Client: The target is a B-like cyclin from Magnoliopsida, possibly a single domain of it: MAGYSSGDVSHHGTYEGGSDKHSQDKPEDGGRWYFFRKEIEDNSPSRRDGVDLKKEAYLRKSYCTFLQDLGMRLKVPQVTIATAIIFCHRFFLRQSHAKNDRRTIATVCMFLAGKVEETPRPLKDVILVSYEIINKKDPTAVQRIKQKEVYEQQKELILLGERVVLATLGFDLNVQHPYKPLVEAIKKFKVAQNALAQVAWNFVNDGLRTSLCLQFKPHHIAAGAIFLAAKFLKVKLPSDGEKVWWQEFDVTPRQLEGWVPTFYSSTLLYKDQLSAFFLFHA

The starting binder is this minibinder: MRDDDDLTDIAFERFREYLAERYGISRDLDPEELKETGFSVFISLIENDEDVDELINFFFFIF

Folding the sequences together gives this model.
């Protein structure tokens, strides 16, 4: 059982602490995949296996990069790649990075995401492309995976992994993404400034490489991205008068003010160039 | 790595071809020009209430 831990599945990293629901950070209820940042960091199964915070952040970025490469080669739309990334983040919320091969799990997550988003790719193609990426430093790898015995071993590995991932995710496979709320807000509030929209898109994309999607719902990620972009560019958003932009995202100004440090801190682990903006205006 | 560079190049080449075929945009644009032009097209589609789903697939790879 490659990439899957046969270890203690009684781990309850989904348990919320005593101050849940009282915080201004997150919406209440139904958020079995949404946790405070400290909960994710402190209760991680990977932490118990000796993977420190910095290494876990690197590993999350690593399988996101792998999935982008795999998805590009498979020619699937971004929503499918983003869904596969969410599946990986959720899997490793409950399973240890030390006991599960991240690229095997990521390959499984891509195969599942393709089916969920109705952009399936044949299992054979997923396996062949994944194997090539994993073994890119070996010029004979493409020929080896074409051998029936090697291919069948990989197929059995991925099919077993699919069962493990499905069980870990509790068959909760329908996920939403911040991109649609972001587009709708741009349409509705005529936030058509090219720079603002670009910075917000950068923030959403960078956040996907982190545990941000385990902390905030898609609407809230979109709202935070727009708010942070506006702060960086010193652009006013419709906040008074007839239209108020945050209502589209089901957030309040107080929630946004409380979330900005978390959003900013989460993305800065993976993107240096945003910090130069703050230094310029400090 | 070399494969990371190849992925970036592939993404921009696909975007360049898409913009040229779909919107008649010059194939002589460098990556920064492609980003700016691509977002200008996006804003135009939004302003005309046109579908942006196909275009934004490229944004995932280039932003």
């Amino acid at each position: 059982m490659a990439g899957y831990s046969s270890g203690d599945v009684s781990h309850h990293g989904t348990y919320e602490g005593g101050s849940d629901k009282h915080s201004q950070d997150k919406p209440e209820d139904g958020g079995r995949w949404y946790f405070f940042r400290k909960e994710i960091e402190d209760n991680s199964p990977s932490r118990r296996d000796g993977v420190d915070l910095k290494k876990e952040a690197y590993l999350r970025k690593s399988y996101c990069t792998f999935l982008q490469d795999l998805g590009m080669r498979l020619k699937v739309p971004q929503v499918t790649i983003a869904t596969a990334i969410i599946f990986c983040h959720r899997f490793f919320l409950r399973q240890s990075h030390a006991k599960n091969d991240r690229r095997t799990i990521a390959t499984v997550c891509m195969f599942l995401a393709g089916k969920v988003e109705e952009t399936p790719r044949p299992l054979k193609d997923v396996i062949l492309v994944s194997y090539e990426i994993i073994n890119k430093k070996d010029p004979t790898a493409v020929q080896r995976i074409k051998q029936k015995e090697v291919y069948e071993q990989q197929k059995e590995l991925i099919l077993l992994g699919e069962r493990v991932v499905l069980a870990t995710l509790g068959f909760d496979l329908n996920v939403q993404h911040p991109y649609k709320p972001l587009v709708e807000a741009i349409k509705k509030f005529k936030v058509a400034q090219n720079a603002l929209a670009q910075v917000a898109w950068n923030f959403v994309n960078d956040g996907l490489r982190t545990s941000l999607c385990l902390q905030f719902k898609p609407h809230h990620i979109a709202a935070g991205a727009i708010f942070l972009a506006a702060k960086f560019l010193k652009v006013k958003l419709p906040s008074d008068g007839e239209k108020v932009w945050w209502q589209e995202f089901d957030v309040t100004p107080r929630q946004l003010e409380g979330w900005v440090p978390t959003f900013y801190s989460s993305t800065l682990l993976y993107k240096d160039q945003l910090s130069a903006f703050f230094l310029f205006h400090a | 790595m070399r494969d990371d560079d190849d992925l970036t190049d592939i993404a921009f080449e696909r975007f360049r071809e898409y913009l040229a075929e779909r919107y008649g945009i010059s194939r002589d644009l460098d990556p920064e020009e492609l980003k700016e032009t691509g977002f200008s097209v996006f804003i135009s589609l939004i302003e005309n209430d046109e579908d942006v789903d196909e275009l934004i697939n490229f944004f995932f790879f280039i932003f």

Consultant: The structures and their effects on binding are all computed estimates, untested by experiment.

Client: Does p.Arg14Ile + p.Ile43Trp make this a better or a worse binder?

Consultant: A far worse one, by prediction. In the starting design, Arg14 on the binder's first helix hydrogen-bonds to the backbone of target Met72 and lies near target Lys75, while Ile43 on the second helix rests against target Ala192. The variant cannot be placed reliably. Isoleucine cannot make that side-chain hydrogen bond and tryptophan may be too bulky, but their effects are not separable.

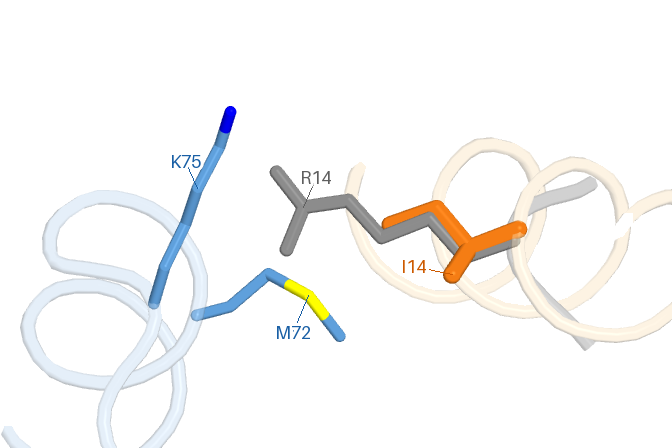
The p.Arg14Ile swap, laid onto the earlier pose near target Met72 and Lys75, with the old side chain gray, the new one orange and target residues blue. Throughout, dashed lines are the polar contacts of just the one model drawn; the description keeps to bonds found in a majority of the models.

Client: Rate p.Phe61Glu as positive, negative or null for affinity.

Consultant: Strongly negative, in the prediction. Phe61, on the binder's third helix, nestles against target Met72 and Ile81. With glutamate, no dependable binding arrangement emerges. A charge is probably costly to bury against these greasy side chains.

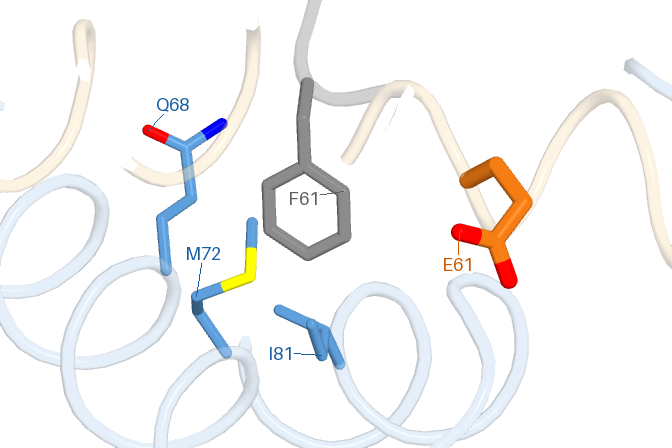
The p.Phe61Glu swap, laid onto the earlier pose near target Gln68, Met72 and Ile81.

Client: For binding, is p.Ala11Glu + p.Lys35Arg an upgrade or a downgrade?

Consultant: A predicted downgrade. Ala11 on the binder's first helix only grazes target Met72; glutamate leans on it and hydrogen-bonds to target Gln68. Position 35, on the second helix, just brushes target Gln198 either way. Despite some gains nearby, binder Phe60 loses target Gln68 and Ile81, and binder Phe61 loses Met72. The new hydrogen bond may not repay that disturbed aromatic packing.

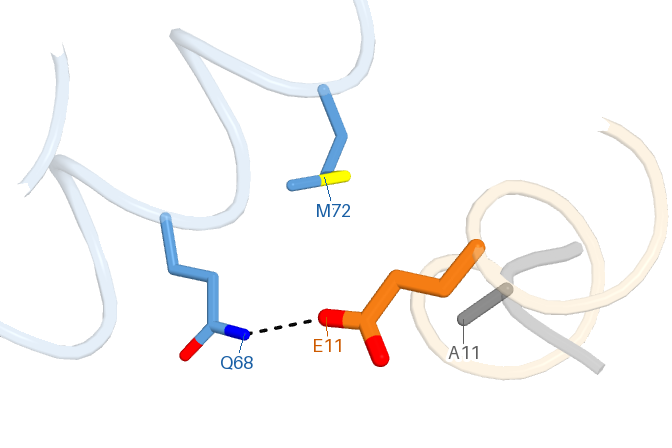
The p.Ala11Glu swap, with target Gln68 and Met72.

Client: Is the binder better or worse with p.Phe60His?

Consultant: Much worse, as modelled. Phe60 on the binder's third helix sits among target Gln68, Gln78, Ile81, Tyr179 and Leu208, and the histidine variant has no trustworthy placement. Histidine keeps a ring, but its polar nitrogens probably lack suitable partners in this partly hydrophobic pocket.

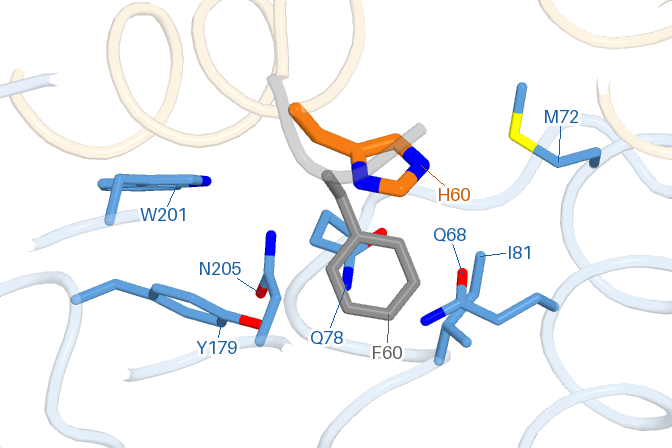
The p.Phe60His swap, with target Gln68, Met72, Gln78, Ile81, Tyr179, Trp201 and Asn205.

Client: How would you rate p.Asp6Leu for affinity?

Consultant: Positive, according to the prediction, and it becomes the current lead. Neither side chain at this first-helix position keeps contact with the target, and the only gain is distant, binder Asn57 settling against target Gln78. The contacts hardly explain the result. Leucine favors helices more than aspartate and removes a charge from an acidic stretch, so it may steady the helix.

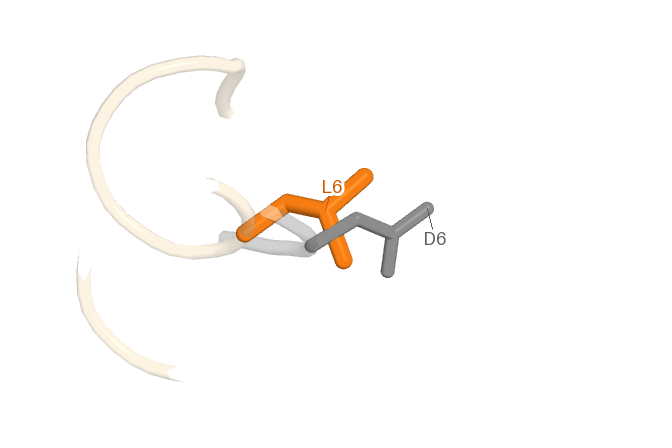
The p.Asp6Leu swap, with no target residue close enough to draw.

Client: Is p.Leu7Ile + p.Phe39Met an upgrade or a downgrade?

Consultant: A large predicted upgrade, and both swaps join Leu6 in the current lead. On the binder's first helix, Ile7 keeps leucine's contacts with target Asp69 and Met72. On the second, Met39 retains target Asn194, Ala197 and Gln198 but gives up Trp201. Binder Ile43 now meets target Asn194, and binder Asp49 forms a salt bridge with target Lys187. Flexible methionine may let the helix seat better, though neither swap can be credited alone.

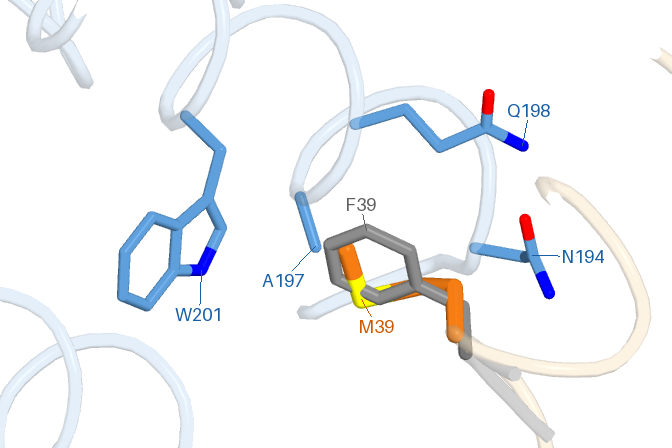
The p.Phe39Met swap, with target Asn194, Ala197, Gln198 and Trp201.

Client: Does p.Ile43Ala give a better or a worse binder?

Consultant: The prediction is a far worse one. Binder Ile43 lies against target Asn194 in the current lead, and with alanine the complex no longer takes a reliable shape. A methyl group probably leaves too much space unfilled there.

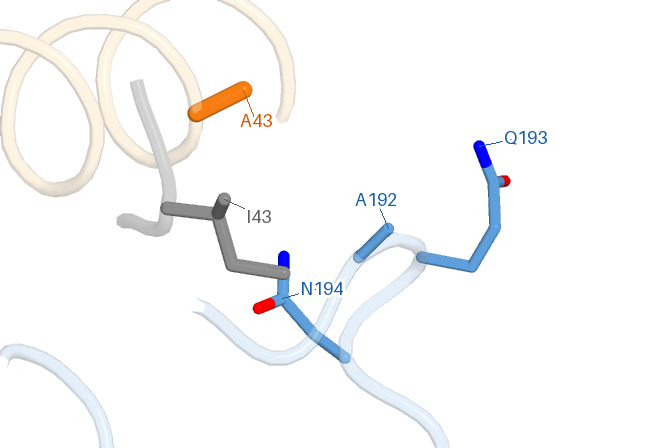
The p.Ile43Ala swap, with target Ala192, Gln193 and Asn194.

Client: Positive, negative or null for p.Thr8Leu + p.Phe61Asn?

Consultant: Null, as computed, so the current lead stays. Binder position 8, on the first helix, has no lasting target contact either way. Binder Asn61 loses the ring's contact with target Ile81, but still touches Met72 and hydrogen-bonds to Gln68. Binder Ile7 leaves Met72, while binder Val52 and Ile56 gain target Val183. Unlike glutamate, a neutral amide seems tolerable here, although Leu8 could be masking a cost.

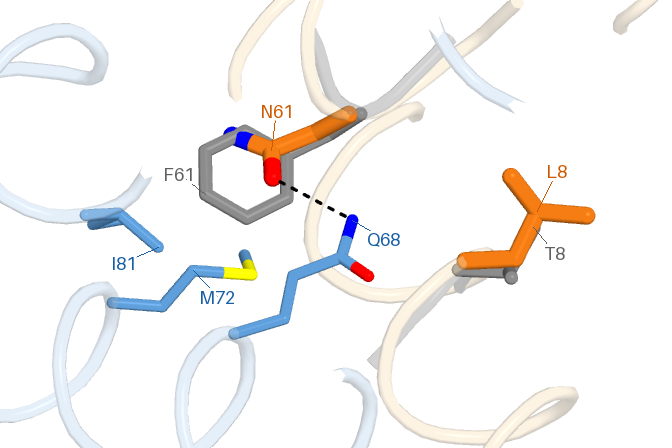
The p.Phe61Asn and p.Thr8Leu swaps, with target Gln68, Met72 and Ile81.

Client: Would p.Phe59Met + p.Phe61Asn be an upgrade or a downgrade?

Consultant: A steep downgrade, by prediction. On the binder's third helix, Met59 still touches target Trp201 but loses Phe59's backbone hydrogen bond to target Asn205. This time Asn61 only skims target Gln68 and Met72, and binder Ile7, Phe42 and Ile43 also lose contacts. Removing both rings may loosen the helix more than the interface can absorb.

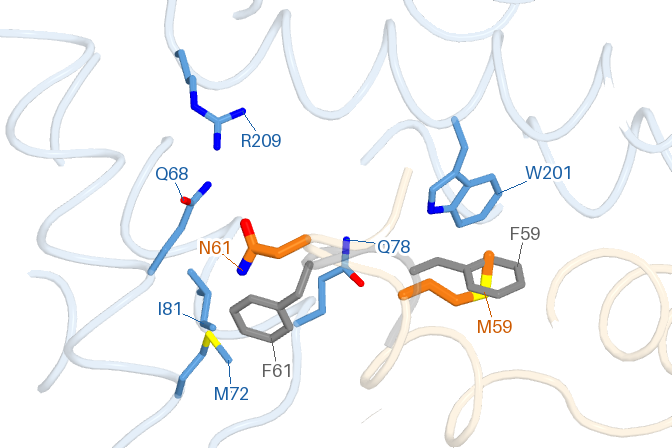
The p.Phe61Asn and p.Phe59Met swaps, with target Gln68, Met72, Gln78, Ile81, Trp201 and Arg209.

Client: What about p.Phe59Met + p.Phe60Gly, better or worse?

Consultant: Worse, in the model. Binder Met59 again keeps target Trp201, but both positions lose their backbone hydrogen bonds to target Asn205. Binder Gly60 vacates the pocket lined by target Ile81, Tyr179 and Leu208, offering only a backbone hydrogen bond to Gln78. The empty pocket is a plausible cause.

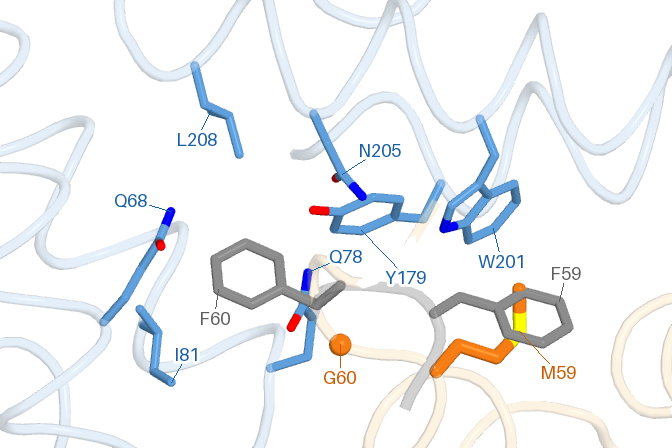
The p.Phe60Gly and p.Phe59Met swaps, with target Gln68, Gln78, Ile81, Tyr179, Trp201, Asn205 and Leu208.

Client: Rate p.Phe60Gly alone for affinity.

Consultant: Negative, by prediction. Binder Gly60 keeps the backbone hydrogen bond to target Asn205 but loses all the ring's packing. This swap is enough for a setback, with Met59 adding no obvious penalty in the previous trial. Histidine fell further, though from an earlier design, so a mismatched polar ring may cost more than a vacancy.

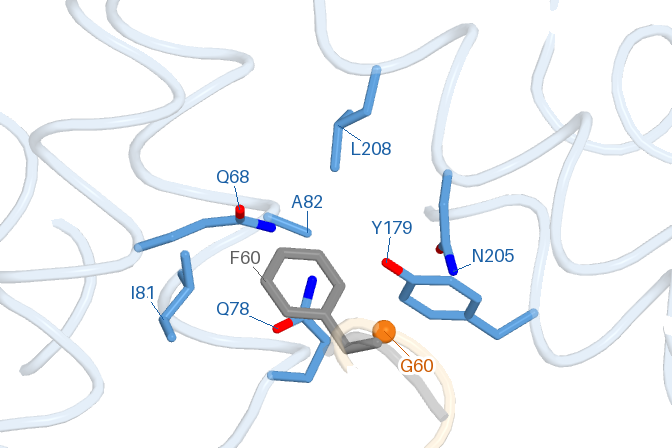
The p.Phe60Gly swap, with target Gln68, Gln78, Ile81, Ala82, Tyr179, Asn205 and Leu208.

Client: Is p.Ile25Val an upgrade or a downgrade?

Consultant: Neither; a predicted sideways move, and it is not kept. This binder loop position makes no persistent target contact with either residue, so trimming one carbon probably matters little.

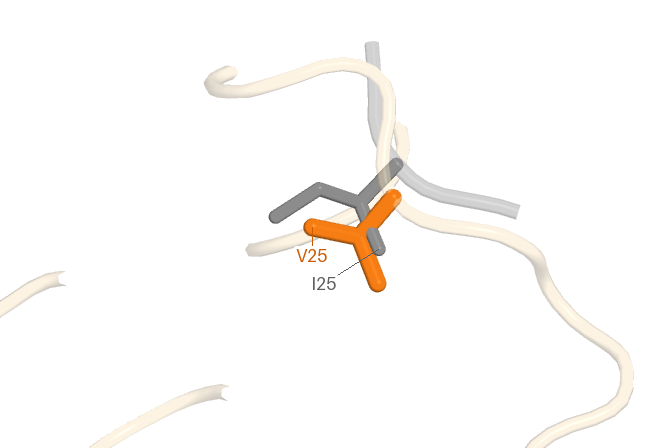
The p.Ile25Val swap, with no target residue near enough to show.

Client: Does p.Asp5Glu make the binder better or worse?

Consultant: Neither; it is expected to stay comparable, and Asp5 remains. Both side chains on the binder's first helix stay clear of the target, and the charge is unchanged.

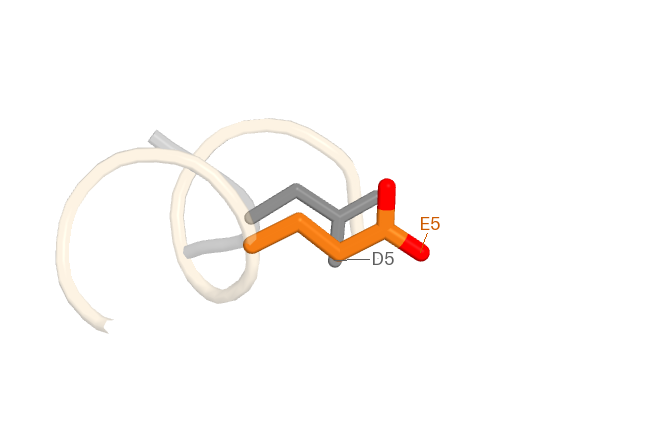
The p.Asp5Glu swap, with no target residue within drawing range.

Client: How do you rate p.Arg14Met + p.Ile46Met?

Consultant: Null for predicted affinity, so neither is adopted. Binder Met14 gives up arginine's hydrogen bond to the backbone of target Met72. On the binder's second helix, Met46 keeps target Ile186 and Lys187 and also reaches Val183. Either that hydrogen bond is worth little or the added packing offsets it.

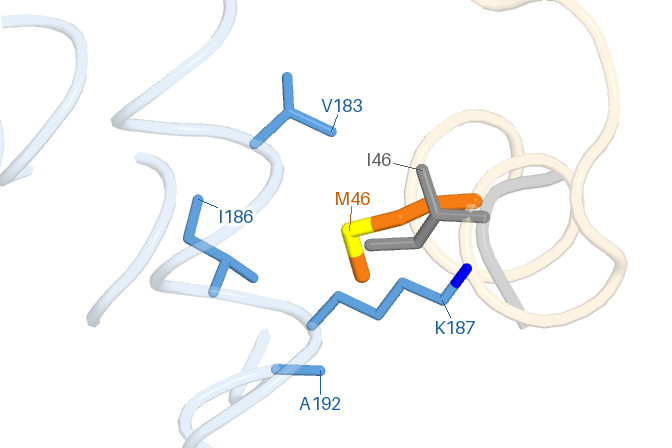
The p.Ile46Met swap, with target Val183, Ile186, Lys187 and Ala192.

Client: Upgrade or downgrade for p.Ile43Val + p.Phe63Met?

Consultant: A large downgrade, as predicted. Binder Val43 scarcely reaches target Asn194. At the binder's tail, Met63 keeps target Gln198 and Trp201, but its backbone hydrogen bond moves from Asn205 to Asn202. Binder Glu36 loses its backbone hydrogen bond to Asn194, and the Asp49 salt bridge to target Lys187 breaks. Shortening position 43 fits the alanine result, but the tail swap may share the blame.

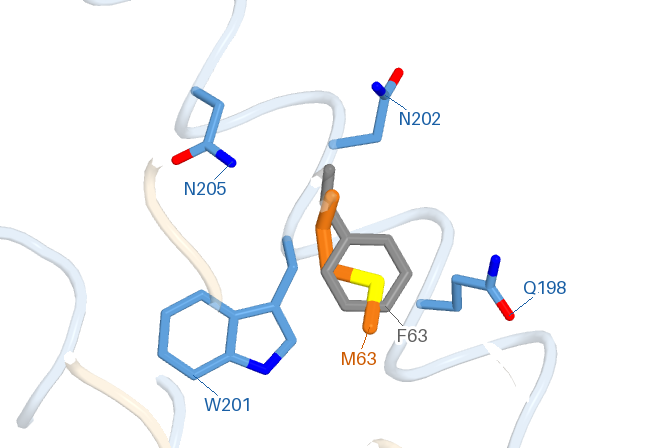
The p.Phe63Met swap, with target Gln198, Trp201, Asn202 and Asn205.

Client: Is the binder better or worse with p.Phe61Met + p.Phe63Val?

Consultant: Far worse, in the prediction. Binder Met61 keeps target Gln68 but loses Met72 and Ile81. Binder Val63 keeps target Gln198 but loses Trp201 and the backbone hydrogen bond to Asn205. These shorter or slimmer side chains probably cover too little surface, though their shares of the loss are unclear.

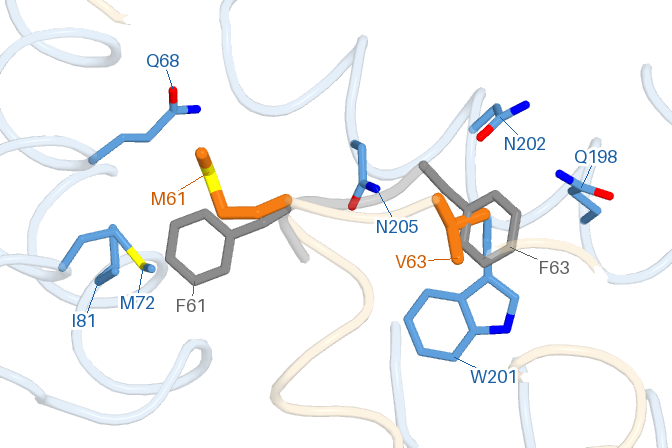
The p.Phe63Val and p.Phe61Met swaps, with target Gln68, Met72, Ile81, Gln198, Trp201, Asn202 and Asn205.

Client: Which design comes out best overall?

Consultant: The one carrying p.Asp6Leu + p.Leu7Ile + p.Phe39Met, predicted to bind far better than the start, with a confidently modelled interface. Its sequence is: MRDDDLITDIAFERFREYLAERYGISRDLDPEELKETGMSVFISLIENDEDVDELINFFFFIF

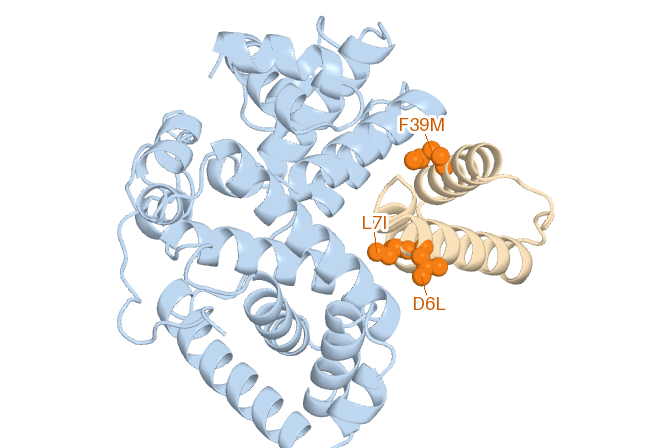
The whole final complex, with the target pale blue, the binder pale orange and side chains that differ from the start as orange spheres.

Client: What does this target want from a binder?

Consultant: The predictions favor an aromatic cluster at the binder's end. Phe60 fills the pocket around target Ile81, Tyr179 and Leu208, Phe61 covers target Met72 and Ile81, and Phe59 and Phe63 lie against target Trp201, with backbone hydrogen bonds to Asn205.

On the binder's second helix, they favor a medium-sized hydrophobic residue at 43, since every variant replacing that isoleucine fares badly. Position 46 accepts isoleucine or methionine beside target Ile186 and Lys187, with binder Asp49 pairing with that lysine. On the first helix, Ile7 and Ile10 cover target Met72. Met39, facing target Asn194, Ala197 and Gln198, is favored together with Ile7, and Leu6 appears to help indirectly.

They argue against shrinking binder position 43, putting histidine or glycine at 60, burying a negative charge at 61, or removing the terminal rings in pairs. An added hydrogen bond seems a poor trade if it unsettles that packing.